Side-chain changes in a minibinder against cysteine desulfurase

The target is a cysteine desulfurase from Lactobacillaceae, possibly a single domain of the protein. The modelled site consists of a set of strands, the loops around them and one helix position, and it mixes charged side chains with hydrophobic ones.

Target sequence: MMAFNEVVRLKGDDHQYQLSSELKLFTLSDLGFTKTRNGNFEFKRSLDPNSPYLKKSIKLKVMIKQDLKSFKLSVVDGSELKEVDIFSTDKYENERTQFDFLMDNFILRKVFIKS

Starting binder sequence: HKTYEELKREINKLFKKLEKSAKKYLKDSKRFKEIVKAFYKAESLEDKILKFEEVLDLLEEKQTKEDKELQKIIKDFADDLDNAYWELLEIHSQ

Structure prediction before any mutation:
């Protein structure tokens, strides 16, 4: 489900994420989030460590609502039209490594809490 | 949340606005005219969204640091397109 939620679990992932209560606006800017026309904050990043071209790769998408209370989190294919389960098989080991790197940094910078 | 047909109607309306805004920069572009024709001939929302993005790609080629008006046009329509991608993901997850 792509609606804004307080807690998100990705397809195939055993863990879930929620926004940290310590989240600050300047942290989002530092991390590469950009403000959308609606005032929300969006982050997109390729999960292919060898090919950073955003349009062609499996990518992480994050949108945090303006009030910092809810968010969307998705891993999508190059077209952005389909979610991709990078967790259930060994096929996506490289993408999982990049995903973990990004999410660990978000946790360190107090954007997310992982549980 | 939106239905597929509601989203397609919104994309058609947004594209008319994009086409009007883009004309100042792309009026002499053969590629622009071809993309516009392809947009209106496309039957699927997915194909329409791809053509919408192709116009933004052309506008990005015209972008300069000094042209703040073009920068805003690109950003605003890119945000609209991104929202359409999120909505379509929601529809497809049904």
């Amino acid at each position: 489900m792509m609606a804004f939620n307080e807690v998100v679990r990705l397809k195939g992932d055993d863990h879930q994420y929620q926004l940290s209560s310590e989240l600050k606006l300047f942290t989002l800017s530092d991390l590469g989030f950009t403000k959308t026309r609606n005032g929300n904050f969006e982050f997109k990043r390729s999960l292919d460590p060898n090919s950073p071209y955003l349009k062609k790769s499996i990518k992480l998408k994050v949108m945090i609502k303006q009030d910092l209370k809810s968010f969307k989190l998705s891993v999508v294919d190059g077209s952005e039209l389909k979610e991709v389960d990078i967790f259930s098989t060994d096929k996506y080991e490289n993408e999982r490594t990049q995903f973990d790197f990004l999410m660990d940094n978000f946790i360190l910078r107090k954007v997310f809490i992982k549980s | 949340h939106k239905t597929y047909e509601e989203l397609k109607r919104e994309i058609n309306k947004l594209f008319k606005k994009l086409e009007k805004s883009a004309k100042k920069y792309l009026k002499d572009s053969k590629r622009f005219k071809e993309i516009v024709k392809a947009f209106y001939k496309a039957e699927s929302l997915e194909d329409k969204i791809l053509k919408f993005e192709e116009v933004l790609d052309l506008l990005e080629e015209k972008q300069t640091k000094e042209d703040k008006e073009l920068q805003k046009i690109i950003k605003d329509f890119a945000d609209d397109l991104d929202n359409a991608y999120w909505e379509l993901l929601e529809i497809h997850s049904q």

Every structure and outcome here is computed by a model, and none has been measured. The starting binder is a helical protein of 94 residues that cannot be placed reliably on the target. Each mutant is compared with the parent, meaning the best design up to that point.

1. W86S, in binder helix 4, lowers computed binding. Neither parent nor mutant has a dependable position on the target, so contacts cannot explain the drop. Serine gives up a large aromatic surface that may be useful, and the parent keeps Trp86.

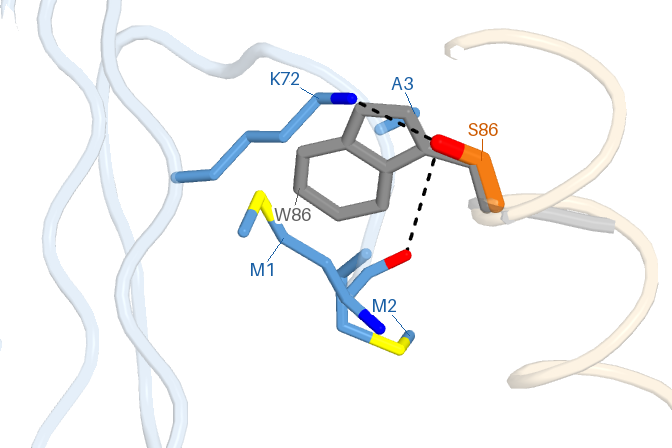
W86S near target Met1, Met2, Ala3 and Lys72, with the old binder laid onto the new pose, the old side chain gray, the new one orange and target residues blue. Each close-up shows one of several predicted models, with close polar atoms joined by dashes; the text follows the consensus of the predictions, so the two can differ.

2. With W86V, computed binding also goes down, and the placement remains uncertain. Since neither a small polar residue nor a branched hydrophobic one replaces Trp86, the size or flat shape of its ring probably matters. The change is dropped.

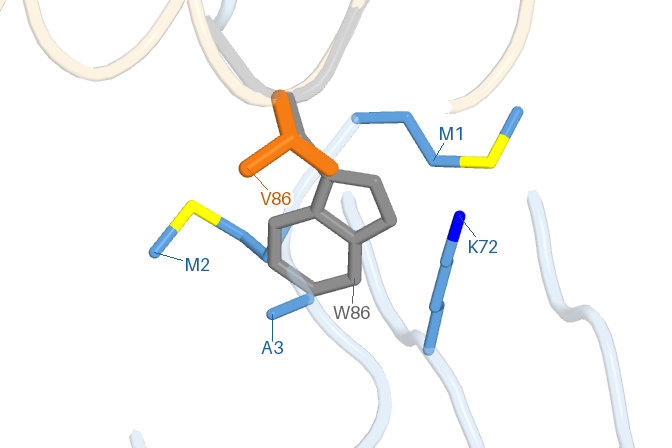
W86V near target Met1, Met2, Ala3 and Lys72, with the old binder superimposed on the new pose.

3. E53R, in helix 3, sends computed binding up sharply. The previously unplaced binder now takes a defined position, with its Arg53 close to target Lys55. Two positive charges should repel, so this contact does not account for the gain. The mutant becomes the parent.

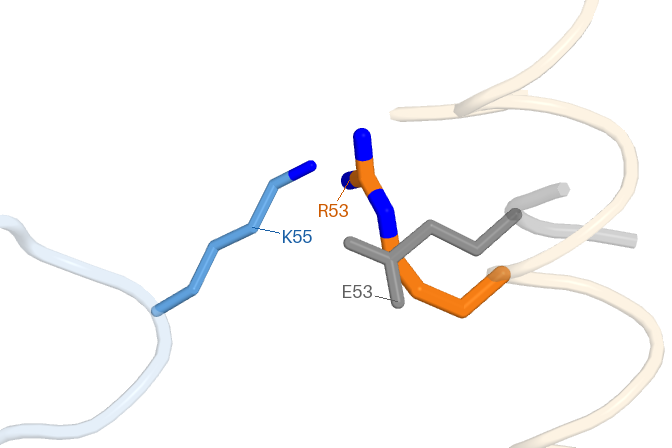
E53R beside target Lys55.

4. Computed binding falls steeply with L89K. In the parent, Leu89 of helix 4 rests against target Met2, Val76 and Lys82, whereas the mutant has no reliable placement. A charge set among hydrophobic groups and beside another lysine is a likely cause. Leu89 stays.

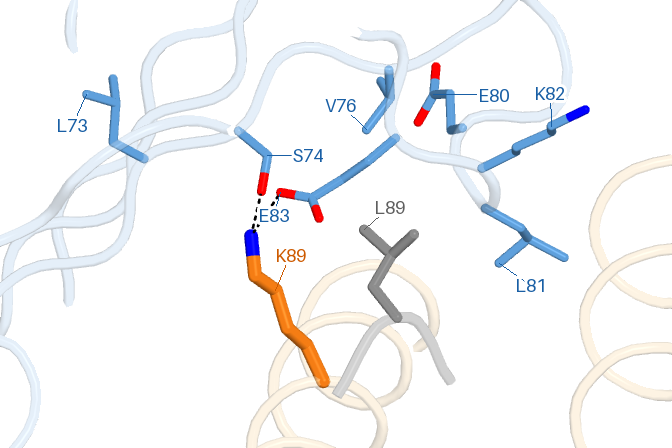
L89K with the target residues around it, including Val76, Leu81 and Lys82.

5. D82N, in helix 4, leaves computed binding about level. Binder Asp82 forms salt bridges with target Lys44 and Lys61 but also lies near the acidic Glu42 and Glu80. Asn82 instead hydrogen-bonds to Glu42 and Lys61. Relief from repulsion may offset the lost salt bridges, and the change is not kept.

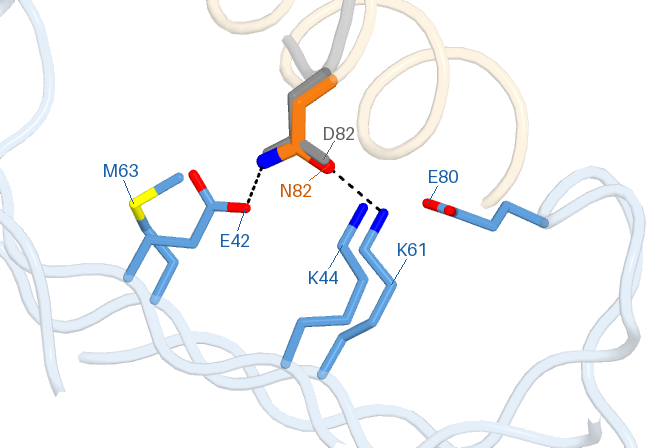
D82N among target Glu42, Lys44, Lys61, Met63 and Glu80.

6. E46Y, in helix 3, brings computed binding down by a large margin. Binder Glu46 lies against target Leu81, and with tyrosine there the model no longer settles on a binding position. The ring may be too bulky, or the acid may matter in a way the contacts do not show. Glu46 is retained.

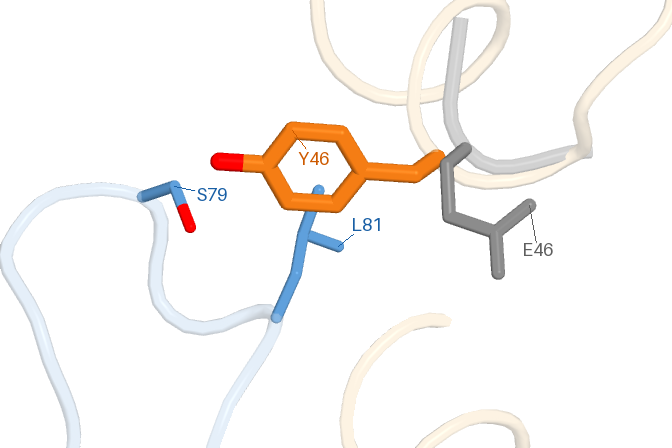
E46Y near target Ser79 and Leu81, with the mutant laid onto the parent's pose.

7. Computed binding goes up with L88V, in helix 4. Binder Leu88 only grazes target Leu81, whereas Val88 packs against it, as binder Leu89 now does too. Binder Asp79 also loses an unfavorable approach to target Glu42. The shorter side chain plausibly lets the helix sit more snugly against the Leu81 loop. This mutant is the new parent.

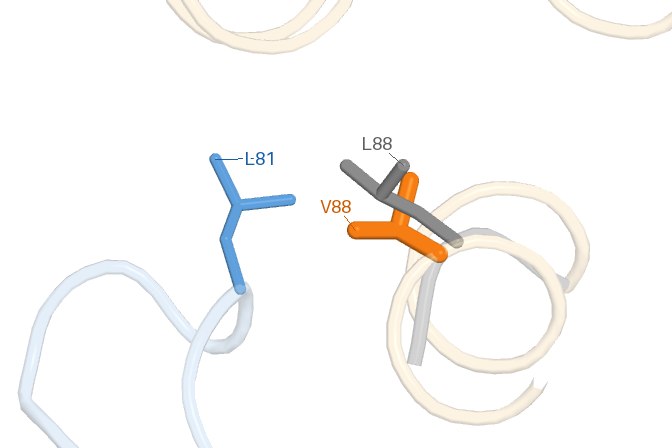
L88V beside target Leu81.

8. H92K makes little difference to computed binding. Near the end of helix 4, His92 has marginal contact with target Leu81, while Lys92 hydrogen-bonds to that residue's backbone. A bond from a flexible side chain that competes with water may be worth little. His92 stays.

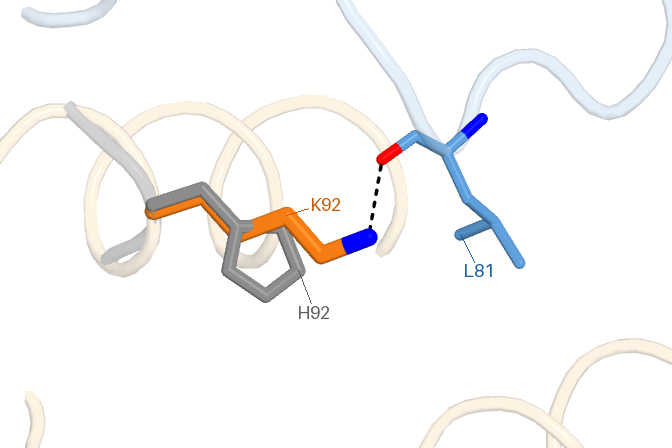
H92K beside target Leu81.

9. N83D, in helix 4, raises computed binding. Binder Asn83 brushes target Asn38, and Asp83 has no consistent partner in this model. Target Arg37 also loses its packing and salt bridge with binder Asp76, and its backbone hydrogen bond with binder Asp79. These losses do not explain the improvement. The change is carried forward.

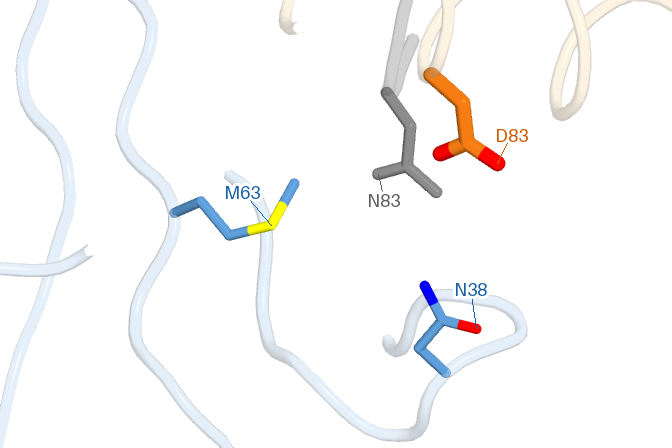
N83D near target Asn38 and Met63.

10. Computed binding holds steady with D80Y, in helix 4. The salt bridge from binder Asp80 to target Arg37 gives way to tyrosine packing against the same arginine, and binder Trp86 gains contact with target Ser74. The exchange appears roughly even, and the parent keeps Asp80.

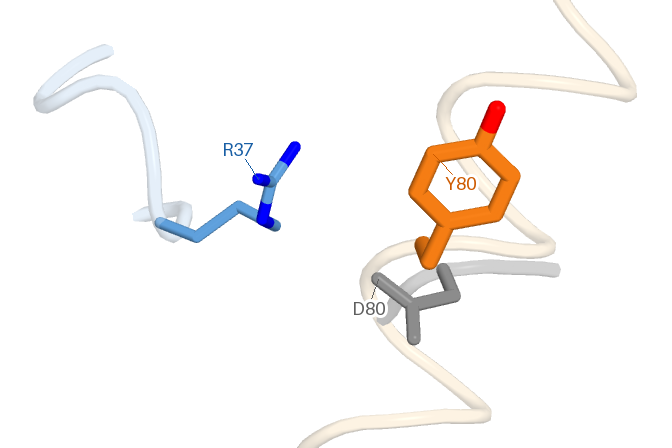
D80Y beside target Arg37.

11. Y85Q moves computed binding up. Both tyrosine and glutamine at this helix 4 position lie against target Glu80 and Leu81, so the contacts offer no clear reason. A slimmer, more flexible polar side chain may fit this loop more easily. The mutant becomes the parent.

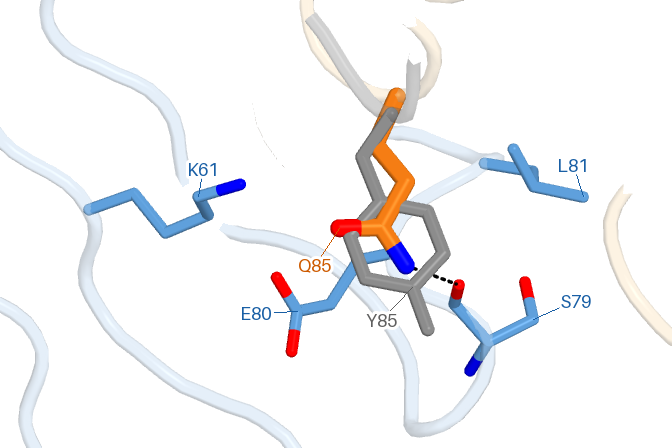
Y85Q with target Lys61, Ser79, Glu80 and Leu81.

12. After D82M, computed binding is essentially unchanged. Binder Asp82 pairs with target Lys61 while lying near Glu42 and Glu80, whereas Met82 packs against Thr36, Glu42 and Met63. Hydrogen bonds appear between binder Asp79 and the target Arg37 backbone, and between binder Gln85 and target Lys61. Binder Glu60, however, loses its salt bridge to target Lys55, and binder Trp86 its hydrogen bond to target Glu42. Gains and losses seem to cancel, and Asp82 remains.

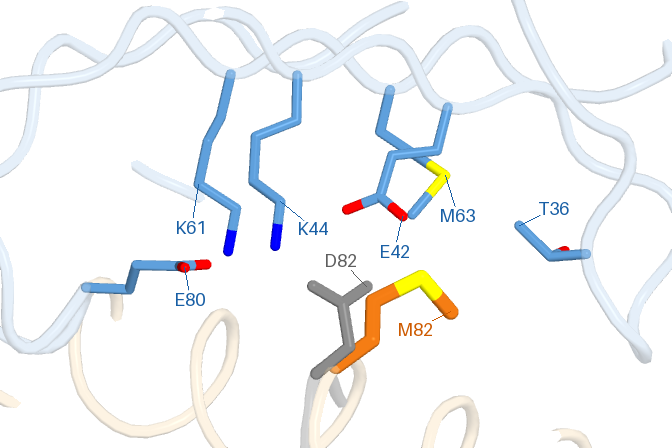
D82M among target Thr36, Glu42, Lys44, Lys61, Met63 and Glu80.

13. D79T, in helix 4, has no clear effect on computed binding. Threonine rests against target Arg37 just as aspartate does, which suggests that this contact does not need a negative charge. The parent is kept.

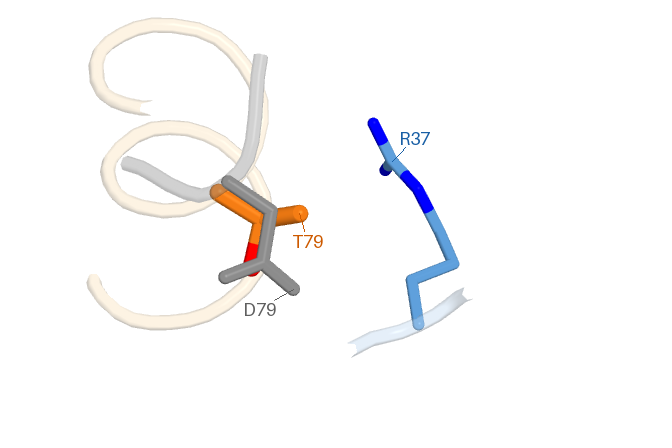
D79T beside target Arg37.

14. With D79G, computed binding again stays level. Side-chain packing against target Arg37 is replaced by a hydrogen bond from the binder backbone. Together with the threonine mutant, this implies that the side chain at position 79 contributes little. Glycine is not adopted.

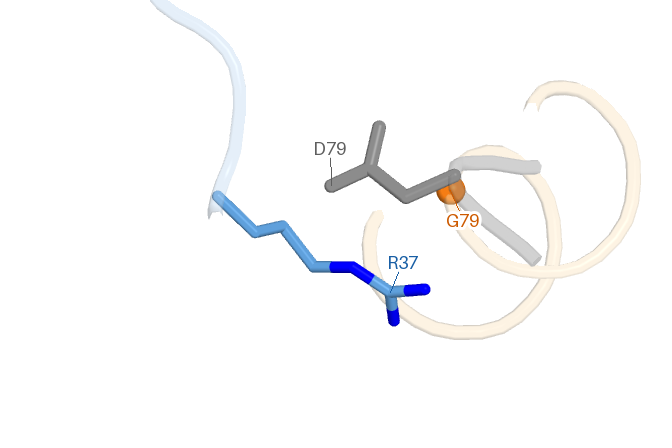
D79G beside target Arg37.

15. D57P, in helix 3, leaves computed binding about where it was. Binder Asp57 forms a salt bridge with target Lys55, Pro57 makes no lasting contact, and the bridge from binder Glu60 to the same lysine disappears too. These ion pairs therefore look dispensable. Proline usually strains a helix, but no net cost shows here. Asp57 stays.

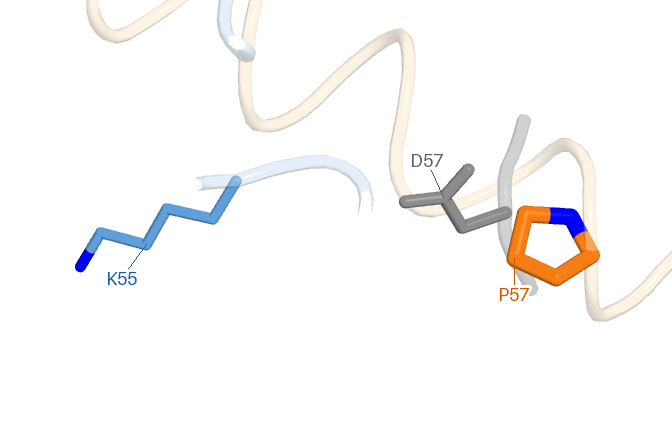
D57P near target Lys55.

16. R53E restores the starting residue, and computed binding hardly moves. Binder Arg53 hydrogen-bonds to the backbone of target Gly78 in the parent, while Glu53 only skims Lys55. Despite its large earlier benefit, arginine no longer seems necessary, perhaps because the later helix 4 changes hold the binder in place. The parent keeps Arg53.

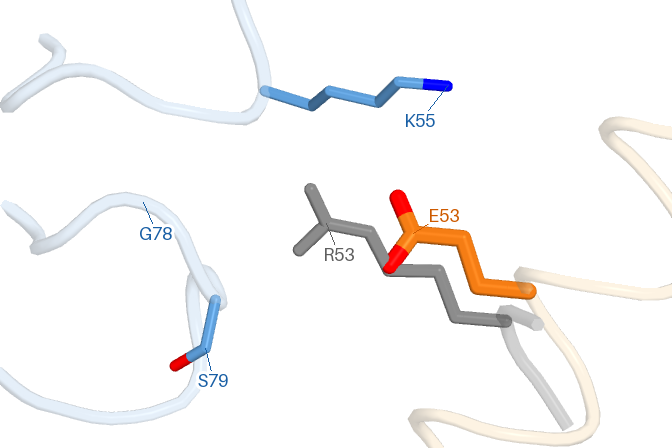
R53E with target Lys55, Gly78 and Ser79.

17. D80Y, now made in a parent carrying Gln85, again leaves computed binding flat. In place of the salt bridge, Tyr80 packs against target Arg37 and hydrogen-bonds to it. Binder Asp79 and Asp83 gain hydrogen bonds to the target's Arg37 backbone and Asn38, respectively, while binder Arg53 and Glu60 lose their links to target Gly78 and Lys55. Gains on helix 4 may balance losses on helix 3, and the change is not kept.

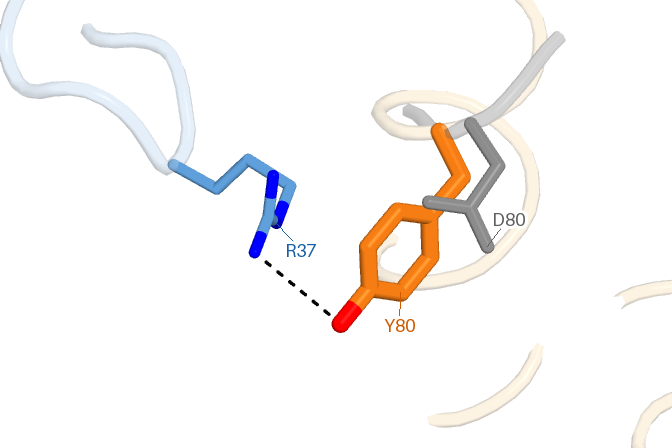
D80Y with target Arg37.

18. Computed binding is about the same with D80P. Proline makes only faint contact with target Arg37, which loses its salt bridges to binder positions 80 and 83. The bond from binder Arg53 to target Gly78 also goes. In possible compensation, binder Lys75 and Asp79 hydrogen-bond to the target backbone at Lys35 and Arg37, respectively, and Asp79 meets target Thr36. The parent stands.

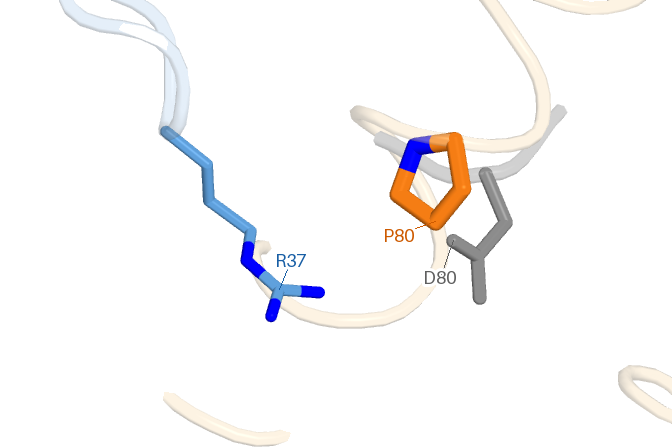
D80P beside target Arg37.

The best design overall is mutant 11, which carries E53R+N83D+Y85Q+L88V. Its computed binding is far above that of the start, and its interface is predicted with confidence.

Final binder sequence: HKTYEELKREINKLFKKLEKSAKKYLKDSKRFKEIVKAFYKAESLEDKILKFREVLDLLEEKQTKEDKELQKIIKDFADDLDDAQWEVLEIHSQ

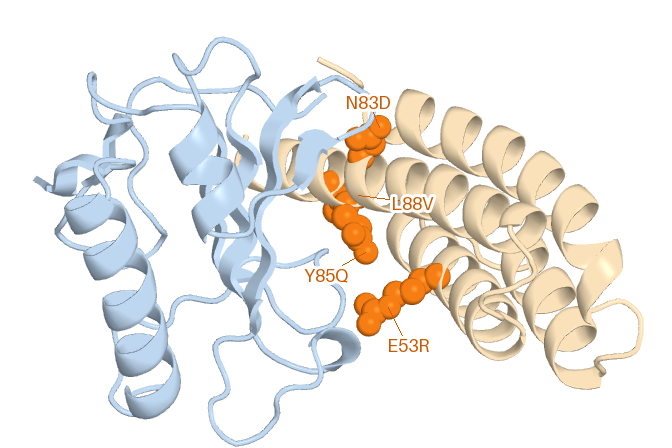
The final complex, with the target pale blue, the binder pale orange and the side chains that differ from the start shown as orange spheres.

The predictions favor a binder whose helices 3 and 4 close around target Leu81, which is contacted by binder Glu46, Ile49, Leu50, Gln85, Val88 and Leu89, with His92 bonding to its backbone. Here valine is preferred to leucine at 88, and glutamine to tyrosine at 85. Position 89 appears to need a hydrophobic side chain, which also reaches target Met2, Val76 and Lys82. At 86 the predictions favor the large ring of tryptophan, which in the final model lies against target Met2, Lys61, Met63 and Lys72 and hydrogen-bonds to Glu42.

Among the polar positions, aspartate is favored over asparagine at 83 and pairs with target Arg37 in the final model, although that bridge is absent when the change first helps. Arginine at 53 greatly aids computed binding in the starting design but is dispensable in the final one. Binder positions 57, 79, 80 and 82 tolerate every replacement tried, so none of their salt bridges looks essential by itself. The changes the predictions disfavor are a small side chain at 86 and, most strongly, lysine at 89 or tyrosine at 46.